Substitutions in an antibody Fv designed against a Vibrionales OmpR/PhoB-type domain-containing protein

Target sequence: MNHTIDFSGLLIDTNSRTITNQQGNRIALRPQVLSVLCLLVENIGKPITKEHIIDVCWDGELSSPHALANVIYNLRNVFARLRTPHIQILTVTKFGYALSIKEGVLV

Starting Fv: VH: QVQLVQSGAEVKKPGASVKVSCKASGYTFDYDFLNWMRQAPGQGLEWMGWIQEVSGSTTYADKFQGRVTFTLDTSISTAYMELSRLRSDDTAVYYCARTDGDVWLLAYWGQGTLVTVSS VL: DVVMTQSPLSLPVTLGQPASISCRSSQSLLLDEDYTRLHWYLQKPGQSPQLLIYLASKRFSGVPDRFSGSGSGTDFTLKISRVEAEDVGVYYCMQNLHEPLTFGQGTKLEIK

Folding the sequences together gives this model.
């Protein structure tokens, strides 16, 4: 099993459930937040339907009506706190979400 | 219910350090953040940074980088803010505040700790 | 840093009359299409700040419905429909989208 995921300068450790930037800033993620993040990272650049995210991360049924939106909001805050403006979660209206990375952005 | 109780007022000389405690009750440290703010007399609020309760991870505002340290003692549910090389313009009320929910609202505030720096 | 600019800075109000406070941010506070990271606090005399309004327009638990918030992007307003004596204090807008987190200068509401 892969215990670490490296994408666009961020390191996800699935054992400690943390995400770390290159400056060493590290945030622990709730299990549900990590689950959605991993699914989006596996599909970088590709829109994922809300139903698919719910199927994979909630076994088909949300714990509350806004649970997915709250996780997406949490992830957007995580990227803001880690100072990674090249990484965005895009809302695809009436469809779902996509993790987008702007490659070639100068630092 | 969430409650944050801070240590008492302190008077310091320039060049000294101060360590303010923030004891949490009514919840268990989790994925939320304890933030530190200060408010100089008659002035507005200034964010100093945060520490994540479950991991001990910190971020400091650039203005305080190199002078401030946040720590936790999970065995007594207490957070600490230490500010070094104090100057007279560090005179302020220092607040701890805990986030609430997915949007990380600063919903629960300690009562504040007055730190006076005078020669 | 995101600069939060409040207006007015001093607000004398007659009891029972409406009050309005504006807040402008130097950058957009939209995280996504539905979430605006602008919040309002009241600091009563001698007290720590207390949360009133979050996400521009949502009242925090226990906040009376005479308080309302509106706006998006960079321009925001807090309204009190009928000012009561207990509403005296300093009102702050705050953003938690961009680090450092920043507060407006404060608006001191007083009963005249």
């Amino acid at each position: 099993m892969n215990h670490t995921i490296d994408f666009s300068g961020l390191l996800i450790d699935t054992n400690s459930r943390t995400i770390t930037n290159q400056q060493g800033n590290r945030i622990a993620l709730r299990p549900q937040v990590l689950s959605v993040l991993c699914l989006l990272v596996e599909n970088i650049g590709k829109p994922i339907t809300k139903e698919h995210i719910i199927d994979v991360c909630w076994d088909g049924e949300l714990s509350s009506p806004h649970a997915l939106a709250n996780v997406i909001y949490n992830l957007r805050n995580v990227f803001a706190r880690l100072r990674t403006p090249h990484i965005q979660i895009l809302t695809v209206t009436k469809f779902g979400y996509a993790l987008s990375i702007k490659e070639g952005v100068l630092v | 219910q969430v409650q944050l109780v801070q240590s008492g007022a302190e008077v310091k000389k320039p060049g000294a350090s101060v360590k303010v405690s923030c004891k949490a009750s009514g919840y268990t440290f989790d994925y939320d953040f304890l933030n530190w703010m200060r408010q100089a007399p008659g002035q507005g609020l200034e964010w100093m940074g945060w520490i994540q309760e479950v991991s001990g991870s910190t971020t400091y505002a650039d203005k305080f980088q190199g002078r401030v340290t946040f720590t936790l003692d999970t065995s007594i549910s207490t957070a600490y803010m230490e500010l070094s090389r104090l100057r007279s313009d560090d005179t302020a009320v220092y607040y701890c505040a805990r986030t609430d929910g997915d949007v990380w609202l600063l919903a629960y505030w300690g009562q504040g700790t007055l730190v006076t720096v005078s020669s | 840093d995101v600069v939060m600019t409040q207006s007015p800075l001093s607000l004398p109000v007659t009891l029972g009359q409406p009050a309005s406070i504006s807040c402008r941010s130097s950058q957009s506070l939209l995280l996504d299409e539905d979430y605006t990271r602008l919040h309002w606090y009241l600091q009563k005399p001698g007290q720590s700040p207390q949360l009133l309004i979050y996400l521009a327009s949502k009242r925090f638990s226990g906040v009376p419905d005479r308080f309302s918030g509106s706006g998006s992007g960079t321009d925001f307003t807090l309204k009190i429909s009928r000012v009561e004596a207990e509403d005296v204090g300093v009102y702050y807008c705050m953003q938690n989208l961009h680090e450092p987190l920043t507060f407006g200068q404060g608006t001191k509401l007083e009963i005249k």

The target is an OmpR/PhoB-type domain-containing protein from Vibrionales, possibly represented here by a single domain. The site has a strand-and-loop region, comprising R17 and N25 to R30, and a helical face bearing Y73, N74, R76, N77, V78 and R81, followed by R83 in a loop. The starting heavy chain meets both regions, while the light chain lies along the helical side.

All structures and effects on binding are computed rather than measured, each outcome reflecting how a predictive model judges the interface. Numbering is sequential along each chain. Antibody residues are marked heavy-chain or light-chain, and residues with no chain named belong to the target.

(1) Heavy-chain Y31->L/W104->S with light-chain R37->L/E99->Q is predicted to diminish binding relative to the starting design, which remains the current lead. The tryptophan lies against target N77, V78 and R81, whereas serine meets only Y73. Glutamine forfeits the glutamate's salt bridges to R81 and R83, and the heavy-chain and light-chain leucines lose hydrogen bonds to R17 and Y73, respectively. The pose also shifts, so no single loss can be blamed.

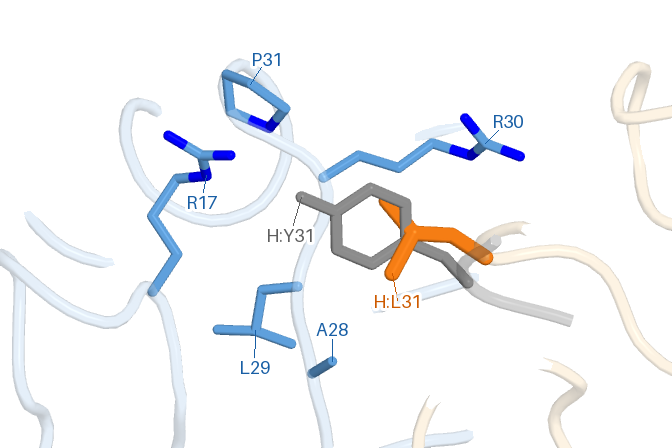
Heavy-chain Y31->L near target R17 and A28 to P31, with the old side chain gray, the new one orange and target residues blue. Dashes in these pictures mark polar contacts in a single prediction; the discussion ignores those that don't recur across predictions.

(2) Combining heavy-chain S57->Q/D102->L with light-chain R37->L/E99->Y is expected to diminish binding, and the current lead stands. Replacing the two acids removes salt bridges to target R30, R81 and R83, and the new tyrosine finds no lasting partner. Heavy-chain Q57 and light-chain L37 still rest against R26 and Y73, respectively, but without hydrogen bonds. Poorer charge pairing with this arginine-rich surface plausibly contributes.

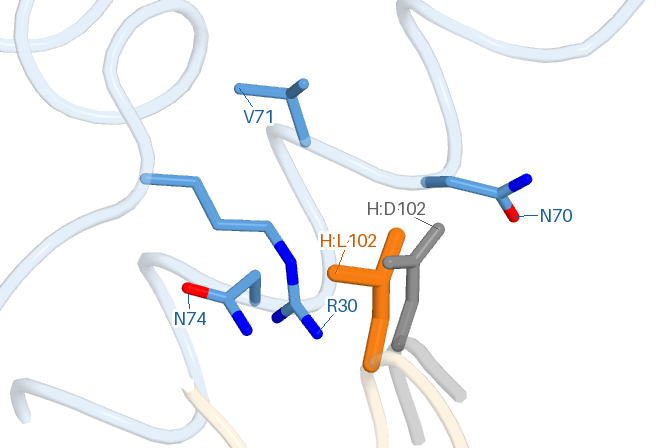
Heavy-chain D102->L with target R30, N70, V71 and N74.

(3) Light-chain R37->W/L101->G leaves predicted binding about the same and is not carried forward. Tryptophan keeps the packing against target Y73 but lacks the arginine's hydrogen bond, while glycine gives up only a marginal contact with R81. That hydrogen bond may be dispensable, or its loss may be offset by removing a positive charge.

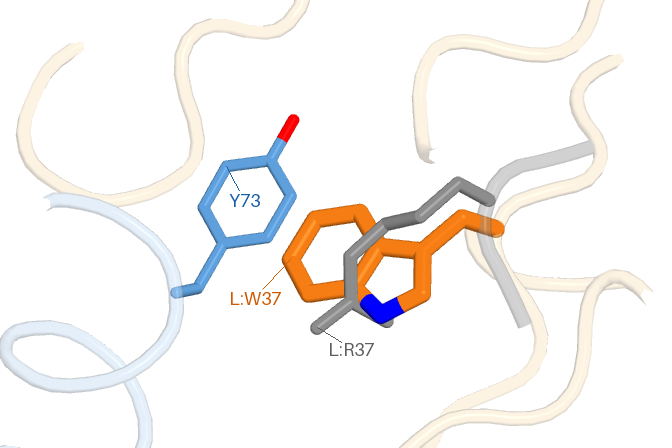
Light-chain R37->W beside target Y73, with the old binder laid onto the new pose.

(4) Heavy-chain Q52->Y/S55->L/T59->I with light-chain L55->D is predicted to diminish binding sharply and is set aside. In the current lead, heavy-chain Q52 hydrogen-bonds to the target A28 backbone, and the backbone of heavy-chain S55 bonds to R26; the other two positions make little contact. The variant cannot be placed reliably, so its contacts are unknown. Crowding beside the target strand is one possible cause.

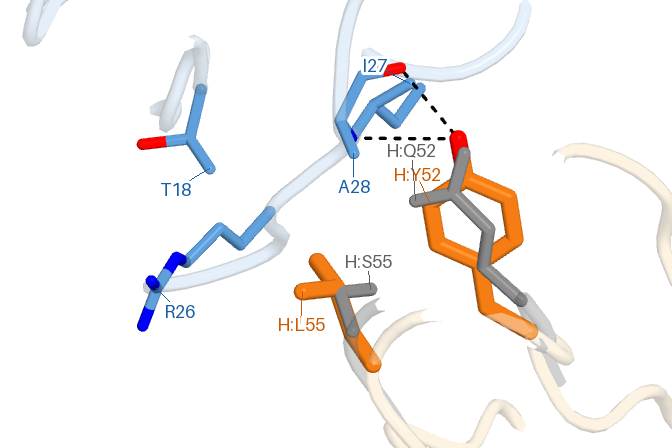
Heavy-chain Q52->Y/S55->L with target T18, R26, I27 and A28.

(5) Light-chain R37->Q is predicted to boost binding greatly, and this variant becomes the current lead. Glutamine preserves the packing and hydrogen bond with target Y73 and adds a hydrogen bond to N77. Elsewhere, heavy-chain D30 gains a salt bridge to R30, and light-chain D32 reaches Q88 and the I89 backbone. A shorter, neutral amide may suit this position because it offers polar contacts without bringing positive charge toward a helix carrying R76 and R81.

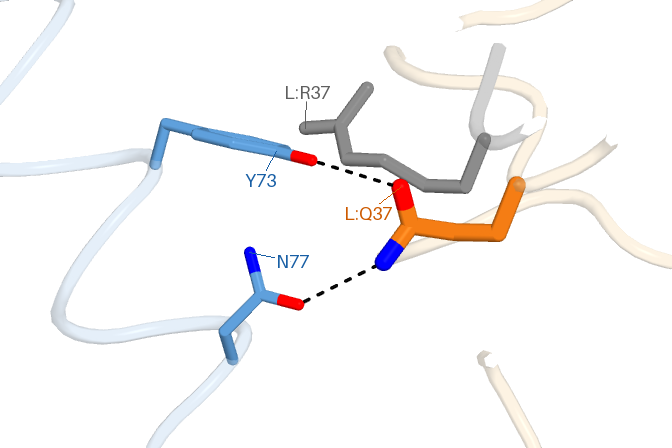
Light-chain R37->Q with target Y73 and N77.

(6) Pairing heavy-chain G101->K with light-chain N96->D diminishes predicted binding, so neither is kept. The lysine only grazes target R30, as glycine does, but places a like charge near it. The backbone hydrogen bonds from light-chain N96 and L97 to R81 disappear, as does that from heavy-chain V103 to Y73. The aspartate makes no stable contact, which suggests that an added acid needs suitable geometry even on a basic surface.

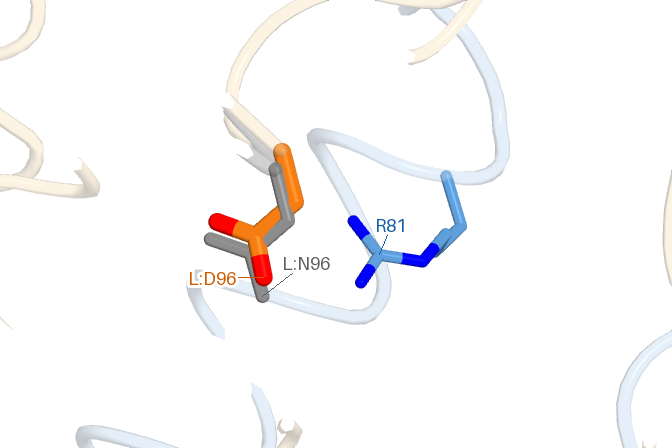
Light-chain N96->D with target R81.

(7) Heavy-chain W104->T is predicted to diminish binding, and tryptophan stays. Its indole spans target N74, N77, V78 and R81, whereas threonine scarcely reaches N77 and R81. The neighboring heavy-chain V103 also loses its backbone hydrogen bond to Y73. The large ring probably both covers the helix and steadies its own loop, CDR-H3.

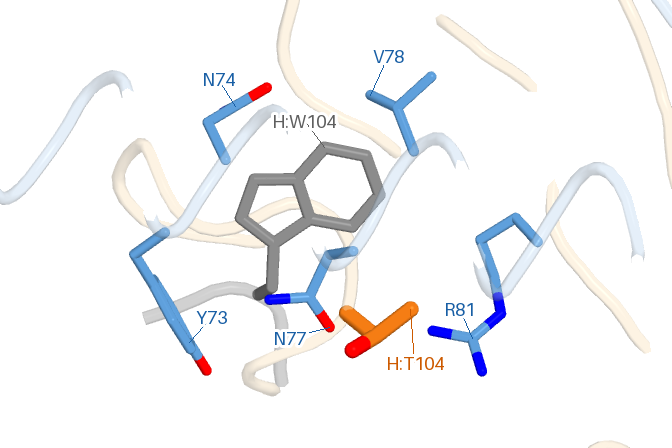
Heavy-chain W104->T with target Y73, N74, N77, V78 and R81.

(8) A boost in binding is predicted for heavy-chain S57->G/G101->D, and both substitutions enter the current lead. Aspartate turns a glancing contact with target R30 into a salt bridge. Glycine surrenders the serine's hydrogen bond to the R26 backbone, but the backbones of heavy-chain S55 and T58 now bond to R26 and N25, respectively. Charge pairing and a closer fit of CDR-H2 may both help, although this variant does not separate them.

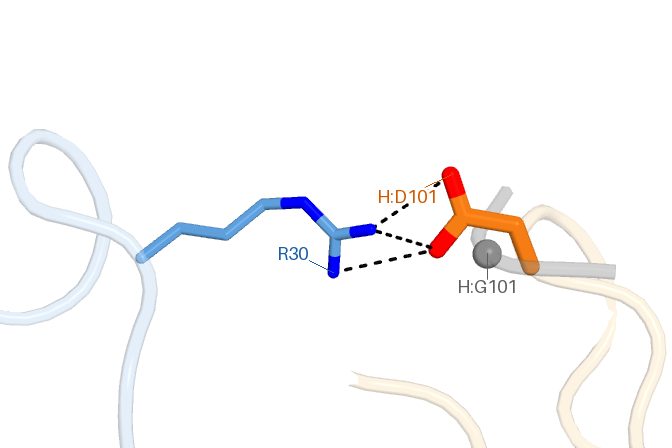
Heavy-chain G101->D with target R30.

(9) Heavy-chain G57->I with light-chain D32->S/L55->V/N96->H is expected to diminish binding greatly and is dropped. Serine still touches target R76 but loses the aspartate's salt bridge to it, along with contacts to Q88 and I89. Isoleucine presses against R26 and I27, while heavy-chain S55 loses its backbone bond to R26. Histidine hydrogen-bonds to R81, and valine has no regular partner. The lost salt bridge and a disturbed CDR-H2 may outweigh the gains, which include a salt bridge from heavy-chain D32 to R30.

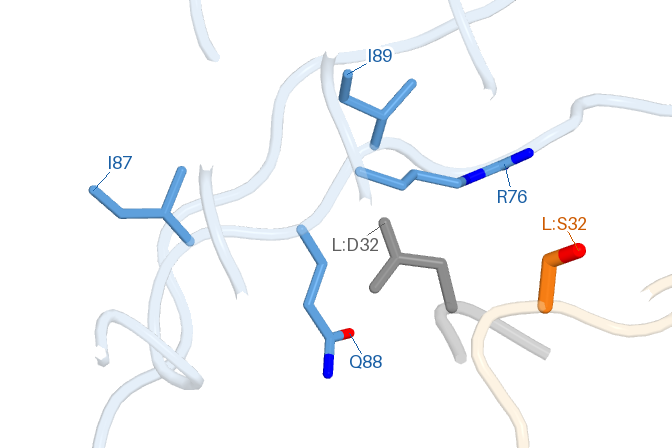
Light-chain D32->S with target R76, I87, Q88 and I89.

(10) The reversion light-chain Q37->R is predicted to diminish binding markedly, so glutamine is retained. Here arginine hydrogen-bonds to both target Y73 and N77, just as glutamine does, and adds packing against Y73, while light-chain N96 loses its backbone bond to R81. These contacts hardly explain so large an effect. The glutamine's advantage therefore seems to lie in its size or neutrality more than in the N77 bond itself.

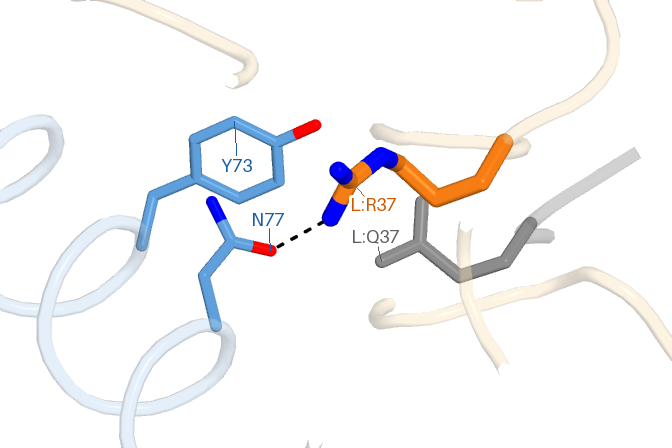
Light-chain Q37->R with target Y73 and N77.

(11) With heavy-chain G57->S and light-chain E99->L, modelled binding diminishes, and the current lead is unchanged. Leucine stays against target R81 but cannot replace the glutamate's salt bridges to R81 and R83. Serine recovers its hydrogen bonds to R26, yet the backbone bonds from heavy-chain S55 and T58 to the strand are lost. Either substitution could account for the decline.

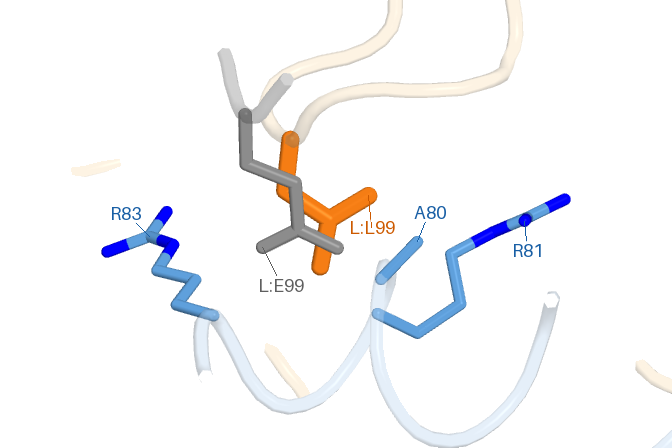
Light-chain E99->L with target A80, R81 and R83.

(12) Heavy-chain V103->F has essentially no predicted effect on binding and is not adopted. Both residues hydrogen-bond to target Y73 through the backbone, and the aromatic ring adds no contact. An interaction made by the main chain would explain why the side chain matters little here.

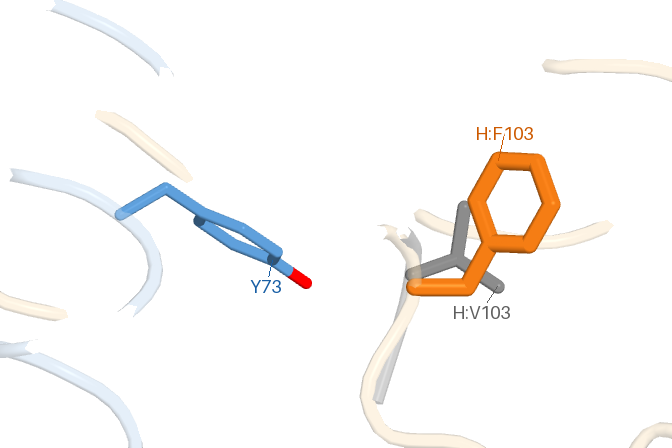
Heavy-chain V103->F with target Y73.

(13) Heavy-chain L34->I/V103->R/L105->T with light-chain Y35->H is predicted to boost binding, and all four pass into the current lead. Arginine maintains the backbone bond to target Y73, and histidine lies against Y73 as the tyrosine does. Heavy-chain positions 34 and 105 have no persistent target contact before or after, and light-chain Q37 loses its bond to Y73. The contacts do not explain the gain, which might arise from packing within the antibody.

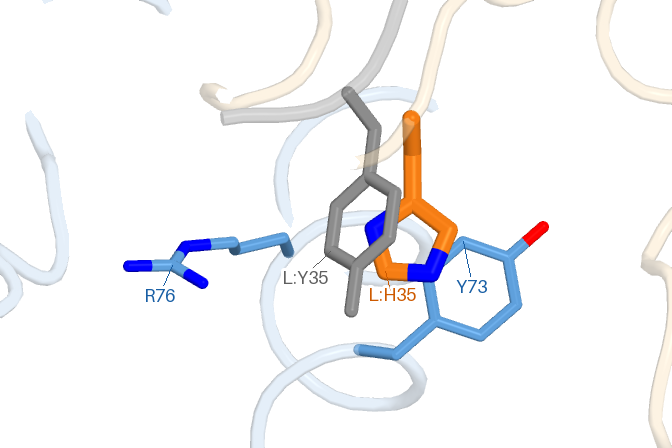
Light-chain Y35->H with target Y73 and R76.

(14) Predicted binding holds roughly steady with light-chain L55->I/H98->A, and the pair is not kept. Before and after, the first position only brushes target Y73 and the second only brushes R81, so both appear peripheral. Light-chain Q37 regains its hydrogen bond to Y73 without evident benefit.

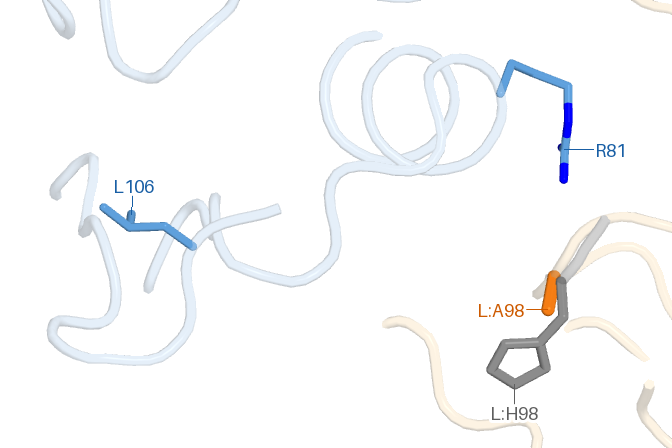
Light-chain H98->A with target R81 and L106.

(15) Heavy-chain G57->K is predicted to diminish binding severely, and glycine remains. The glycine sits just within reach of target R26, while the lysine variant yields no dependable arrangement of the complex from which to read contacts. A long, positive side chain could crowd the strand, repel R26 or disfavor a loop shape that glycine allows.

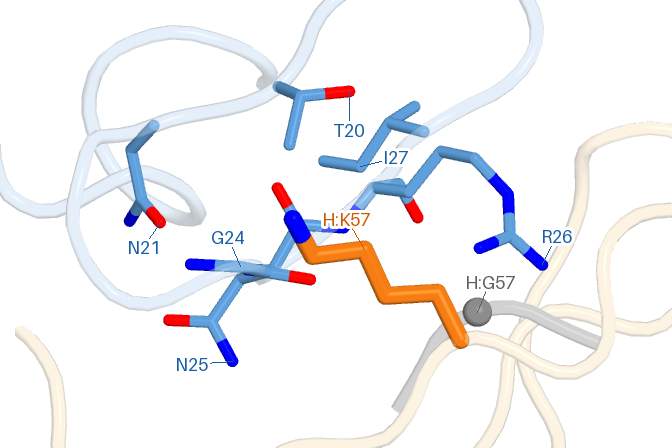
Heavy-chain G57->K near target T20, N21 and G24 to I27, with the variant laid onto the earlier design's pose.

(16) A large drop in binding is predicted for heavy-chain Y31->V/F33->M/S55->Y/R103->M, which is not carried forward. Valine retains contact with target A28 and R30 but loses L29, and the methionines preserve the packing against I27 and the backbone bond to Y73. The new tyrosine keeps the backbone bond to R26 and adds contacts with S16, T18 and A28. The contacts give no clear reason for the drop, though variant 4 also enlarges heavy-chain S55 and fares similarly.

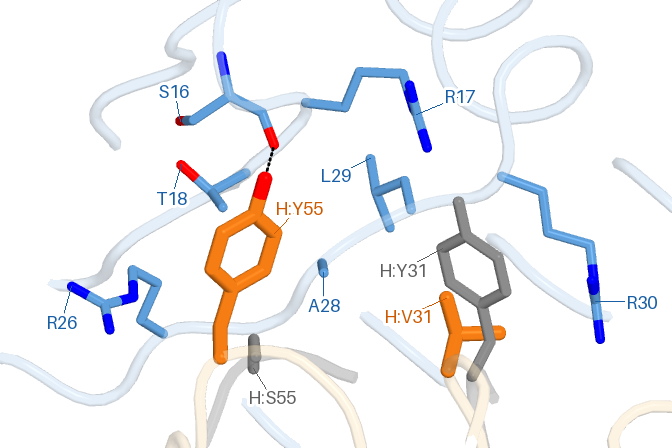
Heavy-chain Y31->V/S55->Y with target S16 to T18, R26 and A28 to R30.

(17) Heavy-chain G56->N is expected to leave binding much as it is, and the current lead stands. Asparagine, like glycine, makes only faint contact with target R26. This position apparently has room for a modest polar side chain but gains nothing from it.

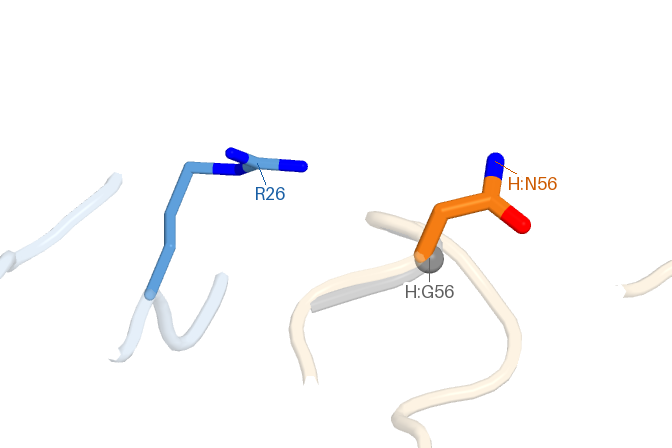
Heavy-chain G56->N with target R26.

(18) Heavy-chain Y31->F makes no appreciable difference to predicted binding and is not adopted. Phenylalanine covers target A28, L29 and R30 just as tyrosine does. The ring thus appears to supply the useful contact, with little need for the hydroxyl.

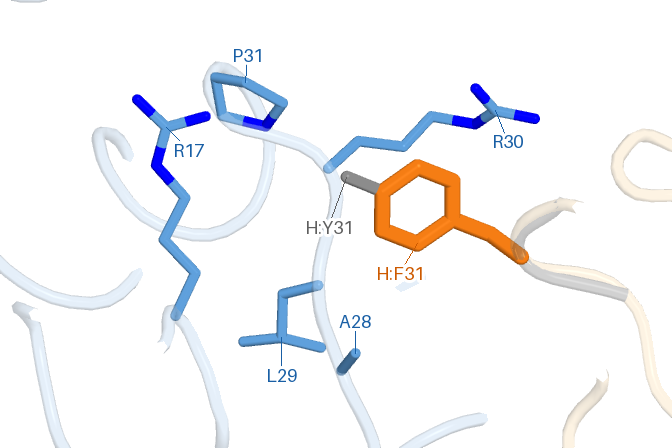
Heavy-chain Y31->F with target R17 and A28 to P31.

The best design overall is variant 13, which carries heavy-chain L34->I/S57->G/G101->D/V103->R/L105->T and light-chain Y35->H/R37->Q. Its interface is modelled with confidence, and it is predicted to bind far better than the starting Fv.

Final Fv: VH: QVQLVQSGAEVKKPGASVKVSCKASGYTFDYDFINWMRQAPGQGLEWMGWIQEVSGGTTYADKFQGRVTFTLDTSISTAYMELSRLRSDDTAVYYCARTDDDRWTLAYWGQGTLVTVSS VL: DVVMTQSPLSLPVTLGQPASISCRSSQSLLLDEDHTQLHWYLQKPGQSPQLLIYLASKRFSGVPDRFSGSGSGTDFTLKISRVEAEDVGVYYCMQNLHEPLTFGQGTKLEIK

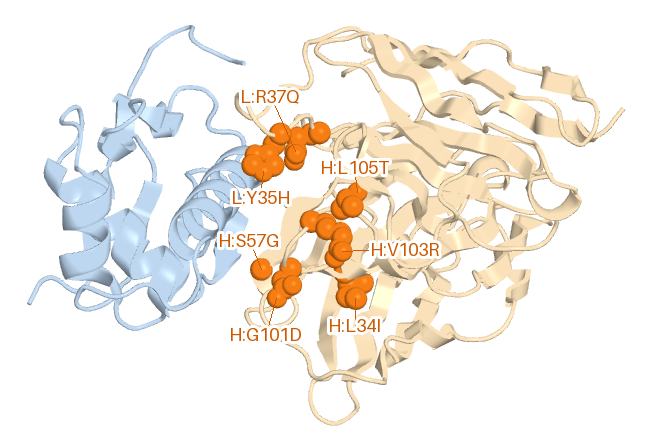
The whole final complex, with the target pale blue, the antibody pale orange and side chains that differ from the start as orange spheres.

The predictions favor a binder that meets this target's arginines with well-placed acids: heavy-chain D101 at R30, light-chain D32 at R76, and light-chain E99 at R81 and R83. Each is changed only alongside other substitutions, so its individual contribution is inferred. Single substitutions give firmer support on the helical face, favoring the broad ring of heavy-chain W104 over threonine, and neutral glutamine over arginine at light-chain position 37, beside target Y73 and N77.

Along the strand and loop, the predictions favor an aromatic ring at heavy-chain position 31 and a compact CDR-H2, with heavy-chain Q52 bonding to the A28 backbone and heavy-chain G57 apparently letting the neighboring backbone reach N25 and R26. Heavy-chain positions 56 and 103 and light-chain position 98 appear more tolerant. The changes to avoid are removing the paired acids, shrinking heavy-chain W104, placing positive charge at light-chain position 37 or heavy-chain position 57 and, less certainly, adding bulk at heavy-chain positions 55 and 57.